# Designing a minibinder against PqqD

The binder covers a surface of Kitasatospora PqqD, a coenzyme PQQ biosynthesis protein, made up of an exposed strand edge, its flanking loops and a neighboring patch between helices.

Target sequence: MGGAWGTADGPWVGRGSPAHPIGWRLRTGVRLTEDGACDPPVLLHPEGVLLLNERSAAVLRLCDGSRGAGAITAALSAEFAEVAAEQVLAFLAGIAEQGLIEGVCLGERGGG

Starting binder, 76 residues: PSSERLARIARIVRKVLRRNRRLWERLRNGDFQIVIQIRFRREGGRKRVTVRNFEDTEATRVLLRLLRRAAEALAQ

In silico complex, binder last:
């Protein structure tokens, strides 16, 4: 399954694609805000606000450009029980469709 | 769409949720999905706020009303 280049620590991370980027990141103007364990997670963007639960916030907290869906799923499995990769992928796709996150492919470092 | 507007939105939302922390605590466990979405739009020159509830429970309905009221006040 994991593809020709799917191992976590290989010397080559692969190029990535729009559907399976090498990393996900919040788009410019989108910010996840929370203050300690007691503050509710909220995602802010120029057109509005998303109120998130703990699992969804954990996904977006990991979206710093360095992790694709597989790495995000693995990190979540250390924190939550019963993390299904397809649920994480569907959530990421839905948030990306709303224009709130974007995929990072090899060579995007210079864009900002 | 300015950073000032985002900051004002953030402050209002945090104020509502902080004052209703027990309600939020009942909602925070769930699967990978958005709980509530608030959008500020212009339709034909009119300002419009839409609020969508993705987890249709009694608790989320209460929170949705509070957040809608706060968001509508901000939109004016």
């Amino acid at each position: 399954m994991g593809g020709a280049w799917g191992t976590a620590d290989g010397p080559w991370v692969g190029r990535g694609s729009p559907a399976h980027p090498i990393g996900w990141r919040l788009r410019t103007g989108v910010r996840l805000t929370e203050d300690g364990a007691c503050d509710p997670p909220v995602l802010l963007h120029p057109e509005g606000v998303l109120l998130l639960n703990e699992r969804s916030a954990a996904v977006l907290r990991l979206c710093d450009g360095s992790r694709g869906a597989g790495a995000i799923t693995a990190a979540l499995s250390a924190e939550f029980a019963e993390v299904a990769a397809e649920q994480v992928l569907a959530f990421l796709a839905g948030i990306a469709e709303q224009g709130l996150i974007e995929g990072v492919c090899l060579g995007e470092r210079g864009g900002g | 769409p300015s950073s000032e507007r985002l900051a004002r939105i953030a402050r209002i939302v945090r104020k509502v949720l902080r004052r209703n922390r027990r309600l939020w605590e009942r909602l925070r466990n769930g699967d990978f999905q958005i709980v509530i979405q608030i959008r500020f739009r212009r339709e034909g020159g009119r300002k419009r706020v839409t609020v969508r509830n993705f987890e249709d429970t009694e608790a989320t309905r209460v929170l949705l009303r509070l957040l809608r009221r706060a968001a509508e006040a901000l939109a004016q």

The binder's first strand pairs with the target's strand at Val49 and Leu51. The loop before it reaches the target's helices, while the binder's first two helices lie around target Pro40 and Leu44. All structures and binding effects here are computed, and none is measured. At each step, a script mutates the running best, and the variant replaces it only if predicted to be better.

## The strand and the loop before it

Q: Step 1 makes V13A+R39T, in the first helix and the strand. What happens?

A: Predicted affinity decreases. Binder Arg39 forms a salt bridge with target Glu47, which the short, neutral threonine only grazes. Ala13 gains packing on target Leu51, but binder Leu17 loses it. The missing charge pair is a plausible cause.

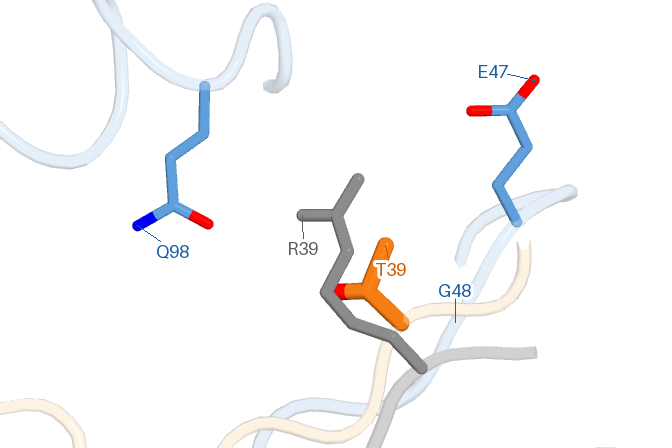
R39T beside target Glu47 and Gly48, with the old side chain gray, the new one orange and target residues blue. Only one of the repeated predictions is pictured each time, with dashes for its possible hydrogen bonds; the discussion ignores those that don't recur across predictions.

Q: Step 2 spreads L17E+D31E+Q37N+I38P over the first helix, loop and strand. How does it fare?

A: It is computed to be strongly unfavorable, and no reliable pose emerges. Binder Ile38 hydrogen-bonds through its backbone to target Val49, and proline lacks the amide hydrogen used in strand pairing. Glu17 also puts charge where leucine packed on target Pro40 and Leu51. Either could matter, as could the changes at 31 and 37.

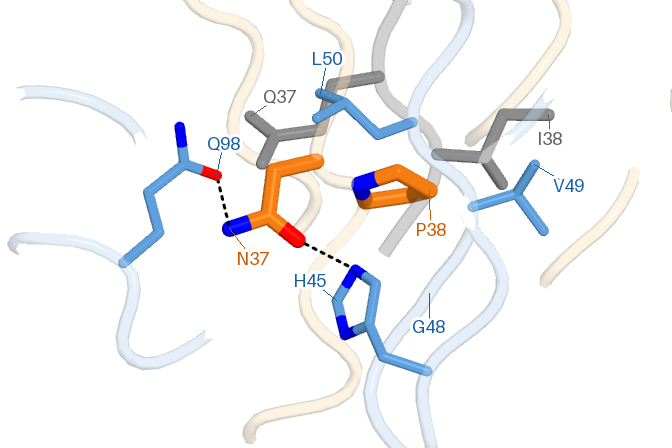
Q37N+I38P near target His45, Val49, Leu50 and Gln98.

Q: What does G30A+I36M, in the loop and strand, do in step 3?

A: Predicted affinity decreases sharply, leaving the binder's placement uncertain. Binder Ile36 both pairs with and packs against target Leu51, while Gly30 only skims target Asn53 and Arg55. Methionine may be too long, or the loop may need glycine's flexibility.

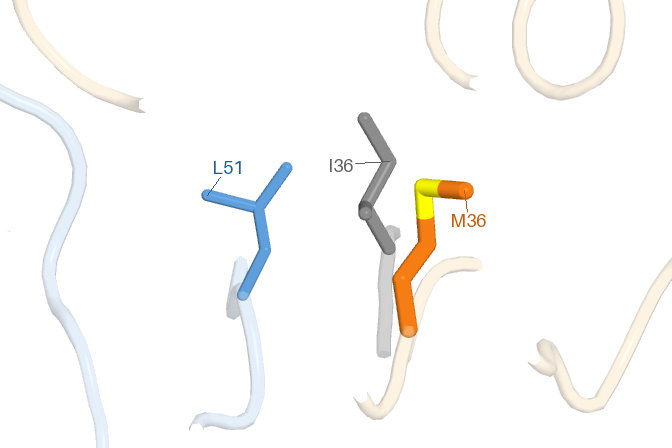
I36M next to target Leu51.

Q: Step 4 tries Q33Y+R39A in the loop and strand. What follows?

A: A large decrease in predicted affinity. Tyr33 packs on target Arg55, Val59, Val88 and Phe91, a patch that binder Phe32 occupied. The loop appears to slip by one residue: hydrogen bonds to target Asn53 and Ser56 pass from binder positions 31 and 33 to 32 and 34. Ala39 also gives up the salt bridge to target Glu47.

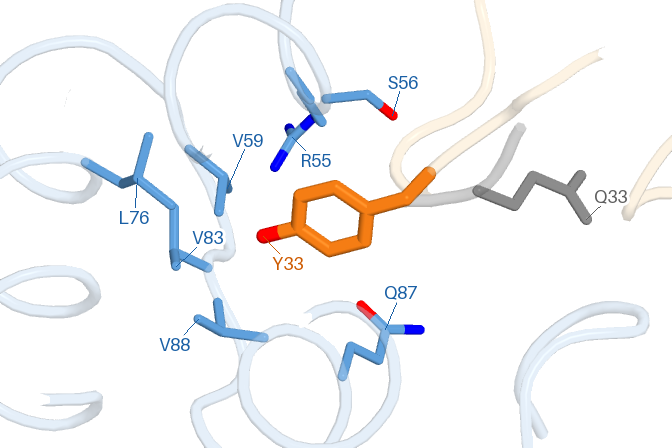
Q33Y among target Arg55, Ser56, Val59 and Val88.

## The first helix and the strand edge

Q: How does step 5, V13P+R39E in the first helix and strand, turn out?

A: The pair is computed to be very unfavorable, with no dependable pose. Binder Val13 hardly touches target Val42, but a proline there probably disrupts the helix. Glu39 would replace attraction to target Glu47 with repulsion.

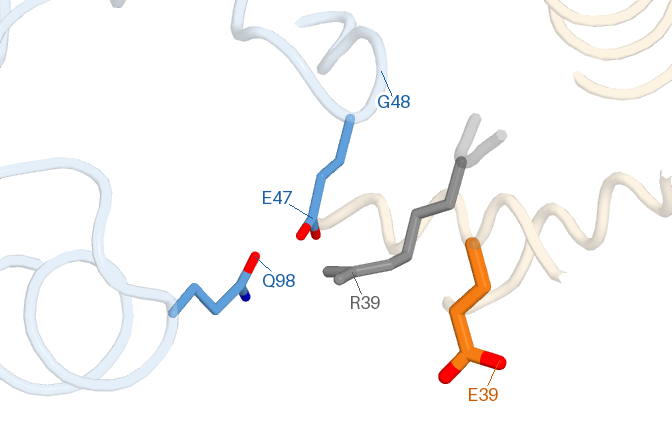
R39E overlaid on the running best's pose, near target Glu47 and Gly48.

Q: And R14K+F40L, in the first helix and strand, in step 6?

A: Predicted affinity increases, and both mutations are carried forward. Binder Arg14 only packs on target Asp39. Lys14 forms salt bridges with target Asp35 and Asp39, hydrogen-bonds to Thr33 and packs on Val42. Binder Leu40 keeps phenylalanine's backbone bond to target Glu47. Lysine's fit to the acidic loop is the likelier explanation, although it is not tested alone.

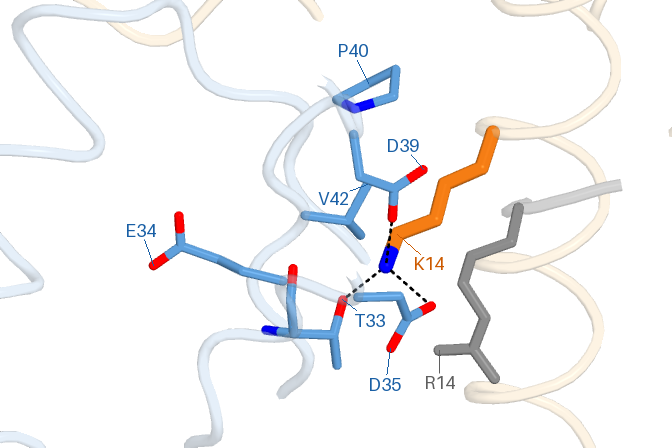
R14K beside target Thr33, Asp35, Asp39 and Val42.

## Around target Leu51 and Asn53

Q: Step 7 pairs D31P in the loop with I38A in the strand. What is the effect?

A: Predicted affinity decreases steeply. Binder Pro31 keeps the backbone bond to target Asn53, and Ala38 keeps the one to target Val49. Binder Ala10 loses packing on target Leu44, but the contacts hardly explain so large a drop.

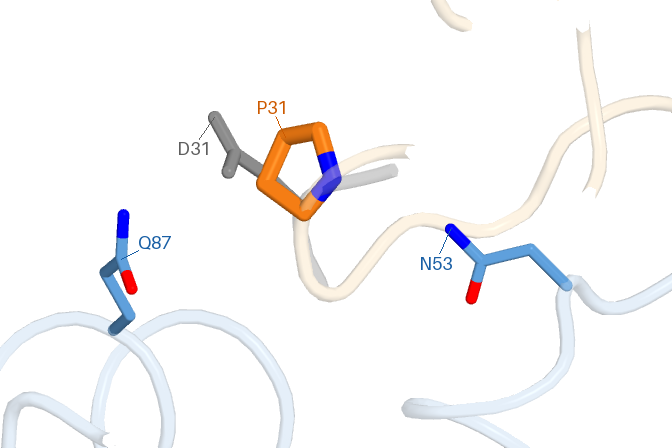
D31P near target Asn53 and Gln87.

Q: Step 8 makes L27V+D31P+I36A+L67I, in the second helix, loop, strand and third helix. How does it compare?

A: The set is computed to be favorable and becomes the running best. Binder Ala36 gives up isoleucine's packing on target Leu51 but retains the backbone pairing. Pro31 still bonds to target Asn53, and binder Asn29 gains a backbone bond to target Arg55. Val27 and Ile67 make only marginal contact. No single mutation can take the credit, but tolerance of Pro31 here suggests that I38A was the trouble in step 7.

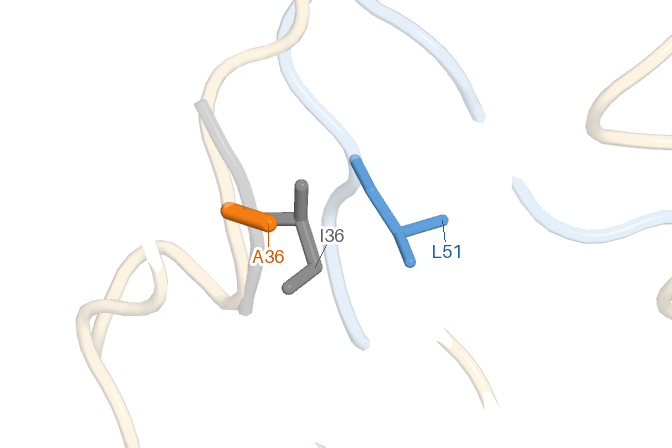
I36A next to target Leu51.

Q: What comes of L17M+N29E+G30E+Q37M, in the first helix, loop and strand, in step 9?

A: Predicted affinity decreases greatly. Binder Met17 adds packing on target Leu51, and Met37 on target Gln98. However, the backbone bonds from binder positions 29 and 30 to target Arg55 vanish, as does binder Arg28's bond to target Glu54. The glutamates may distort the loop enough to outweigh the extra packing.

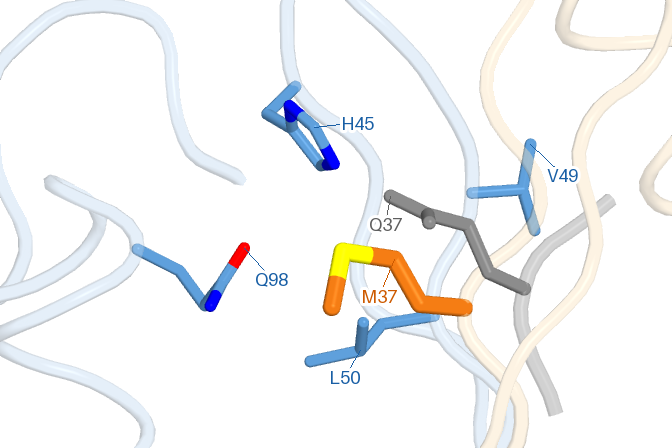
Q37M near target His45, Leu50 and Gln98.

Q: Step 10 puts V13I+W24Y+A36Y+R39T into the first two helices and the strand. What results?

A: The combination is computed to be highly unfavorable. Binder Tyr24 keeps tryptophan's packing on target Pro40 but loses Leu51, which binder Tyr36 now packs against. The loop's bonds from 29 and 30 to target Arg55 disappear. Positions 13 and 39 make only faint contact before and after. Bulk at 36 may shift the binder, though this is not isolated.

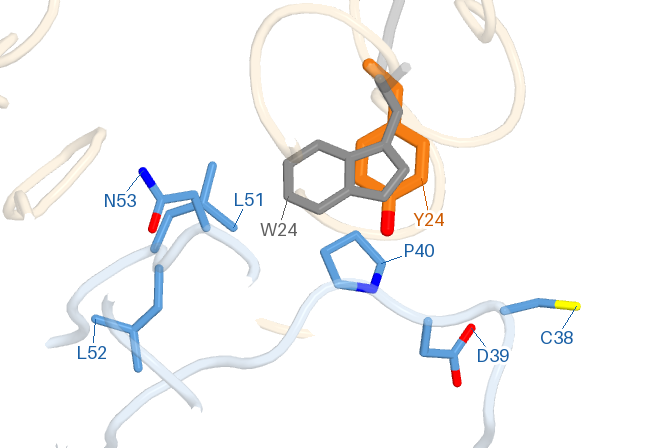
W24Y near target Pro40 and Leu51.

## The patch between the target's helices

Q: In step 11, what does L17V+I34P, in the first helix and loop, do?

A: Predicted affinity increases, so this variant takes over as the running best. Binder Val17 packs on target Pro40 as leucine did. Pro34 keeps target Leu50 and exchanges Ile95 for Phe91. Binder Trp24 regains target Pro41, while Lys14 loses its contacts with target Thr33 and Val42. Proline may hold the loop in a suitable shape, but valine could contribute too.

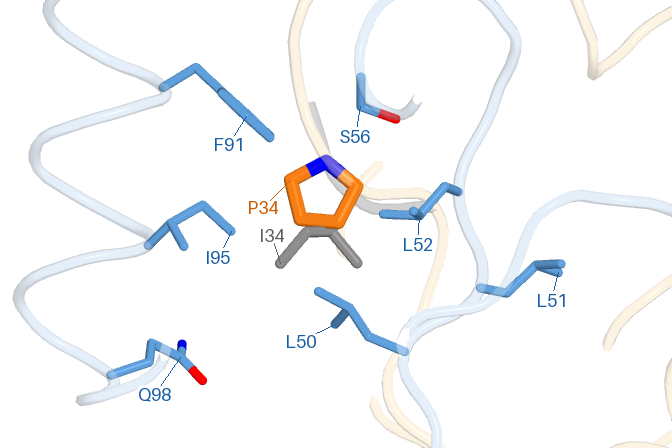
I34P among target Leu50, Phe91 and Ile95.

Q: Step 12 changes neighboring loop residues with F32I+Q33E. What happens?

A: Predicted affinity is essentially unchanged, and the running best stands. Binder Ile32 keeps target Arg55 and Gln87 and picks up Phe91, but loses Val59, Leu76, Val83 and Val88. Glu33 preserves the backbone bonds to target Asn53 and Ser56. A smaller hydrophobic residue seems acceptable at 32, unless glutamate is offsetting a loss.

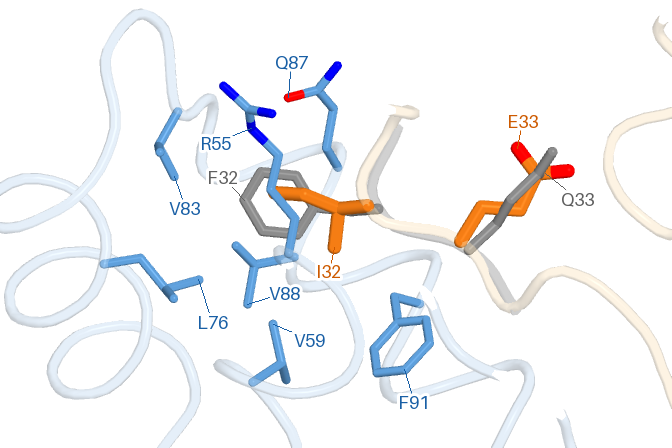
F32I+Q33E near target Arg55, Val59, Gln87 and Phe91.

## The acidic sites and neighboring contacts

Q: How does A10V+R18K+I38E+R39E, in the first helix and strand, fare in step 13?

A: It is computed to be unfavorable. Binder Lys18 loses arginine's salt bridge to target Asp39, and binder Glu39 loses the one to target Glu47. Glu38 still pairs with target Val49, and position 10 remains a light contact. The lost charge pairs probably account for part of the decline.

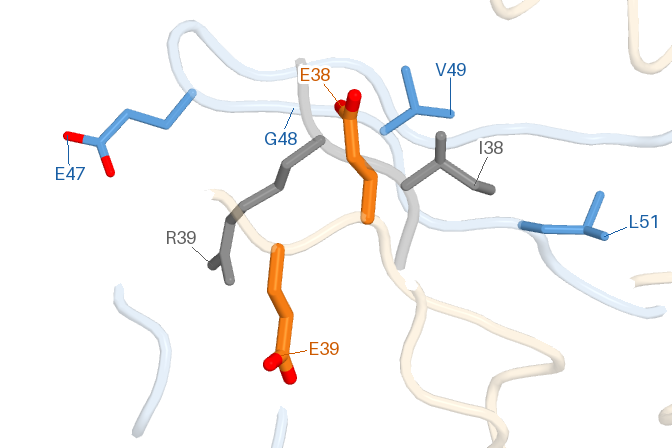
I38E+R39E beside target Glu47, Val49 and Leu51.

Q: Step 14 makes A36K+R39E, both in the strand. What is the outcome?

A: There is a large decrease in predicted affinity. Binder Glu39 sits close to the like-charged target Glu47, where arginine formed a salt bridge. Lys36 maintains backbone pairing but brings a long, charged side chain beside hydrophobic target Leu51. Both are plausible costs.

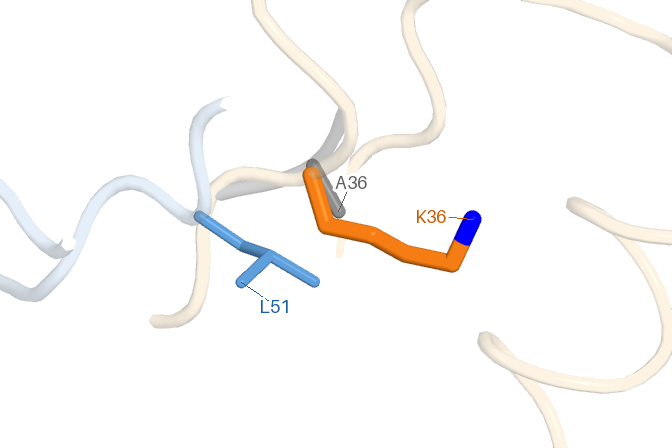
A36K next to target Leu51.

Q: What about A10L+F32N, in the first helix and loop, in step 15?

A: Predicted affinity decreases. Binder Leu10 packs on target Val42 and Leu44, which alanine only brushed. Asn32 adds a backbone bond to target Gln87 but loses phenylalanine's packing on Val59, Leu76, Val83 and Val88. Since isoleucine loses the same contacts in step 12, asparagine's polarity may matter more than its size.

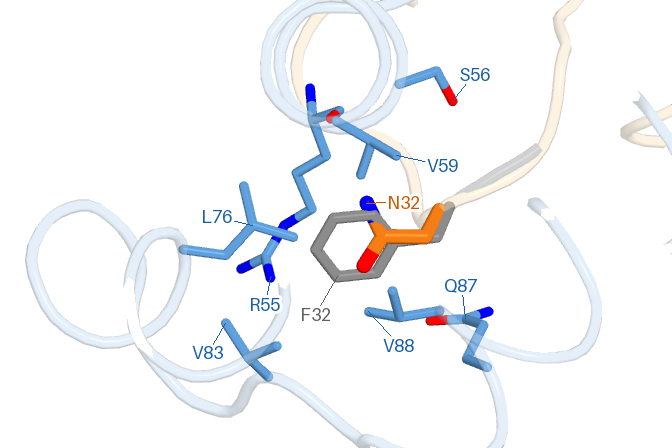
F32N near target Arg55, Val59, Gln87 and Val88.

Q: Step 16 applies V17M+R21K+N29D+R39Y across the first two helices, loop and strand. How does it do?

A: These mutations are computed to be unfavorable together. Binder Asp29 gains a salt bridge to target Arg55 but also approaches the negative Glu54. Tyr39 forfeits the bridge to target Glu47, and Lys21 loses arginine's packing on target Cys38. Met17's added contact with target Leu51 apparently does not compensate.

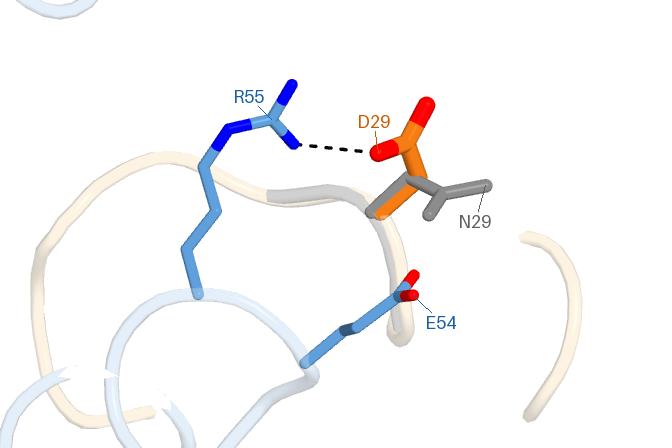
N29D beside target Glu54 and Arg55.

## The whole interface

The overall best is the design from step 11, carrying R14K+L17V+L27V+D31P+I34P+I36A+F40L+L67I. Its modelled interface is confident, and its predicted affinity is far above that of the start.

Final sequence: PSSERLARIARIVKKVVRRNRRLWERVRNGPFQPVAQIRLRREGGRKRVTVRNFEDTEATRVLLRLIRRAAEALAQ

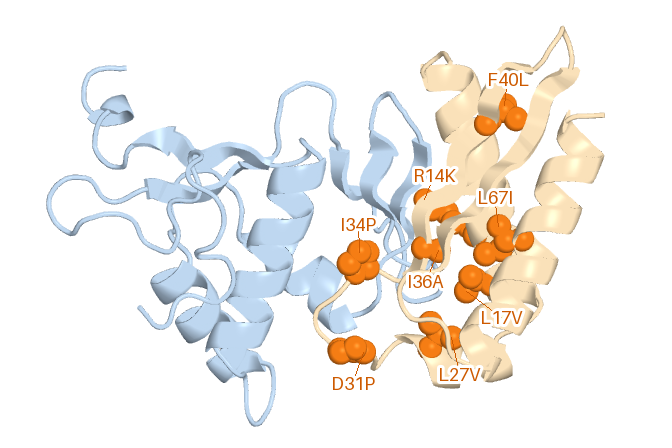
The final complex, with the target pale blue, the binder pale orange and side chains that differ from the start as orange spheres.

The predictions favor a binder strand whose positions 35, 36 and 38 pair through the backbone with target Leu51 and Val49, with alanine at 36 and isoleucine at 38. The preceding loop follows target Asn53 to Ser56, retaining Gly30 and accepting prolines at 31 and 34. Position 32 suits a hydrophobic side chain, and phenylalanine reaches toward target Val59, Leu76 and Val88. Binder Val17 and Trp24 cover target Pro40.

The target's acidic sites favor positive partners: binder Lys14 for Asp35, Arg18 for Asp39, and Arg39 for Glu47. Every variant that replaces binder Arg39 has lower predicted affinity, though each carries other mutations as well.

With the same caution, the predictions argue against proline at binder positions 13 and 38, long or bulky residues at 36, a polar residue at 32, tyrosine at 33, and acidic residues at 29, 30 and 39.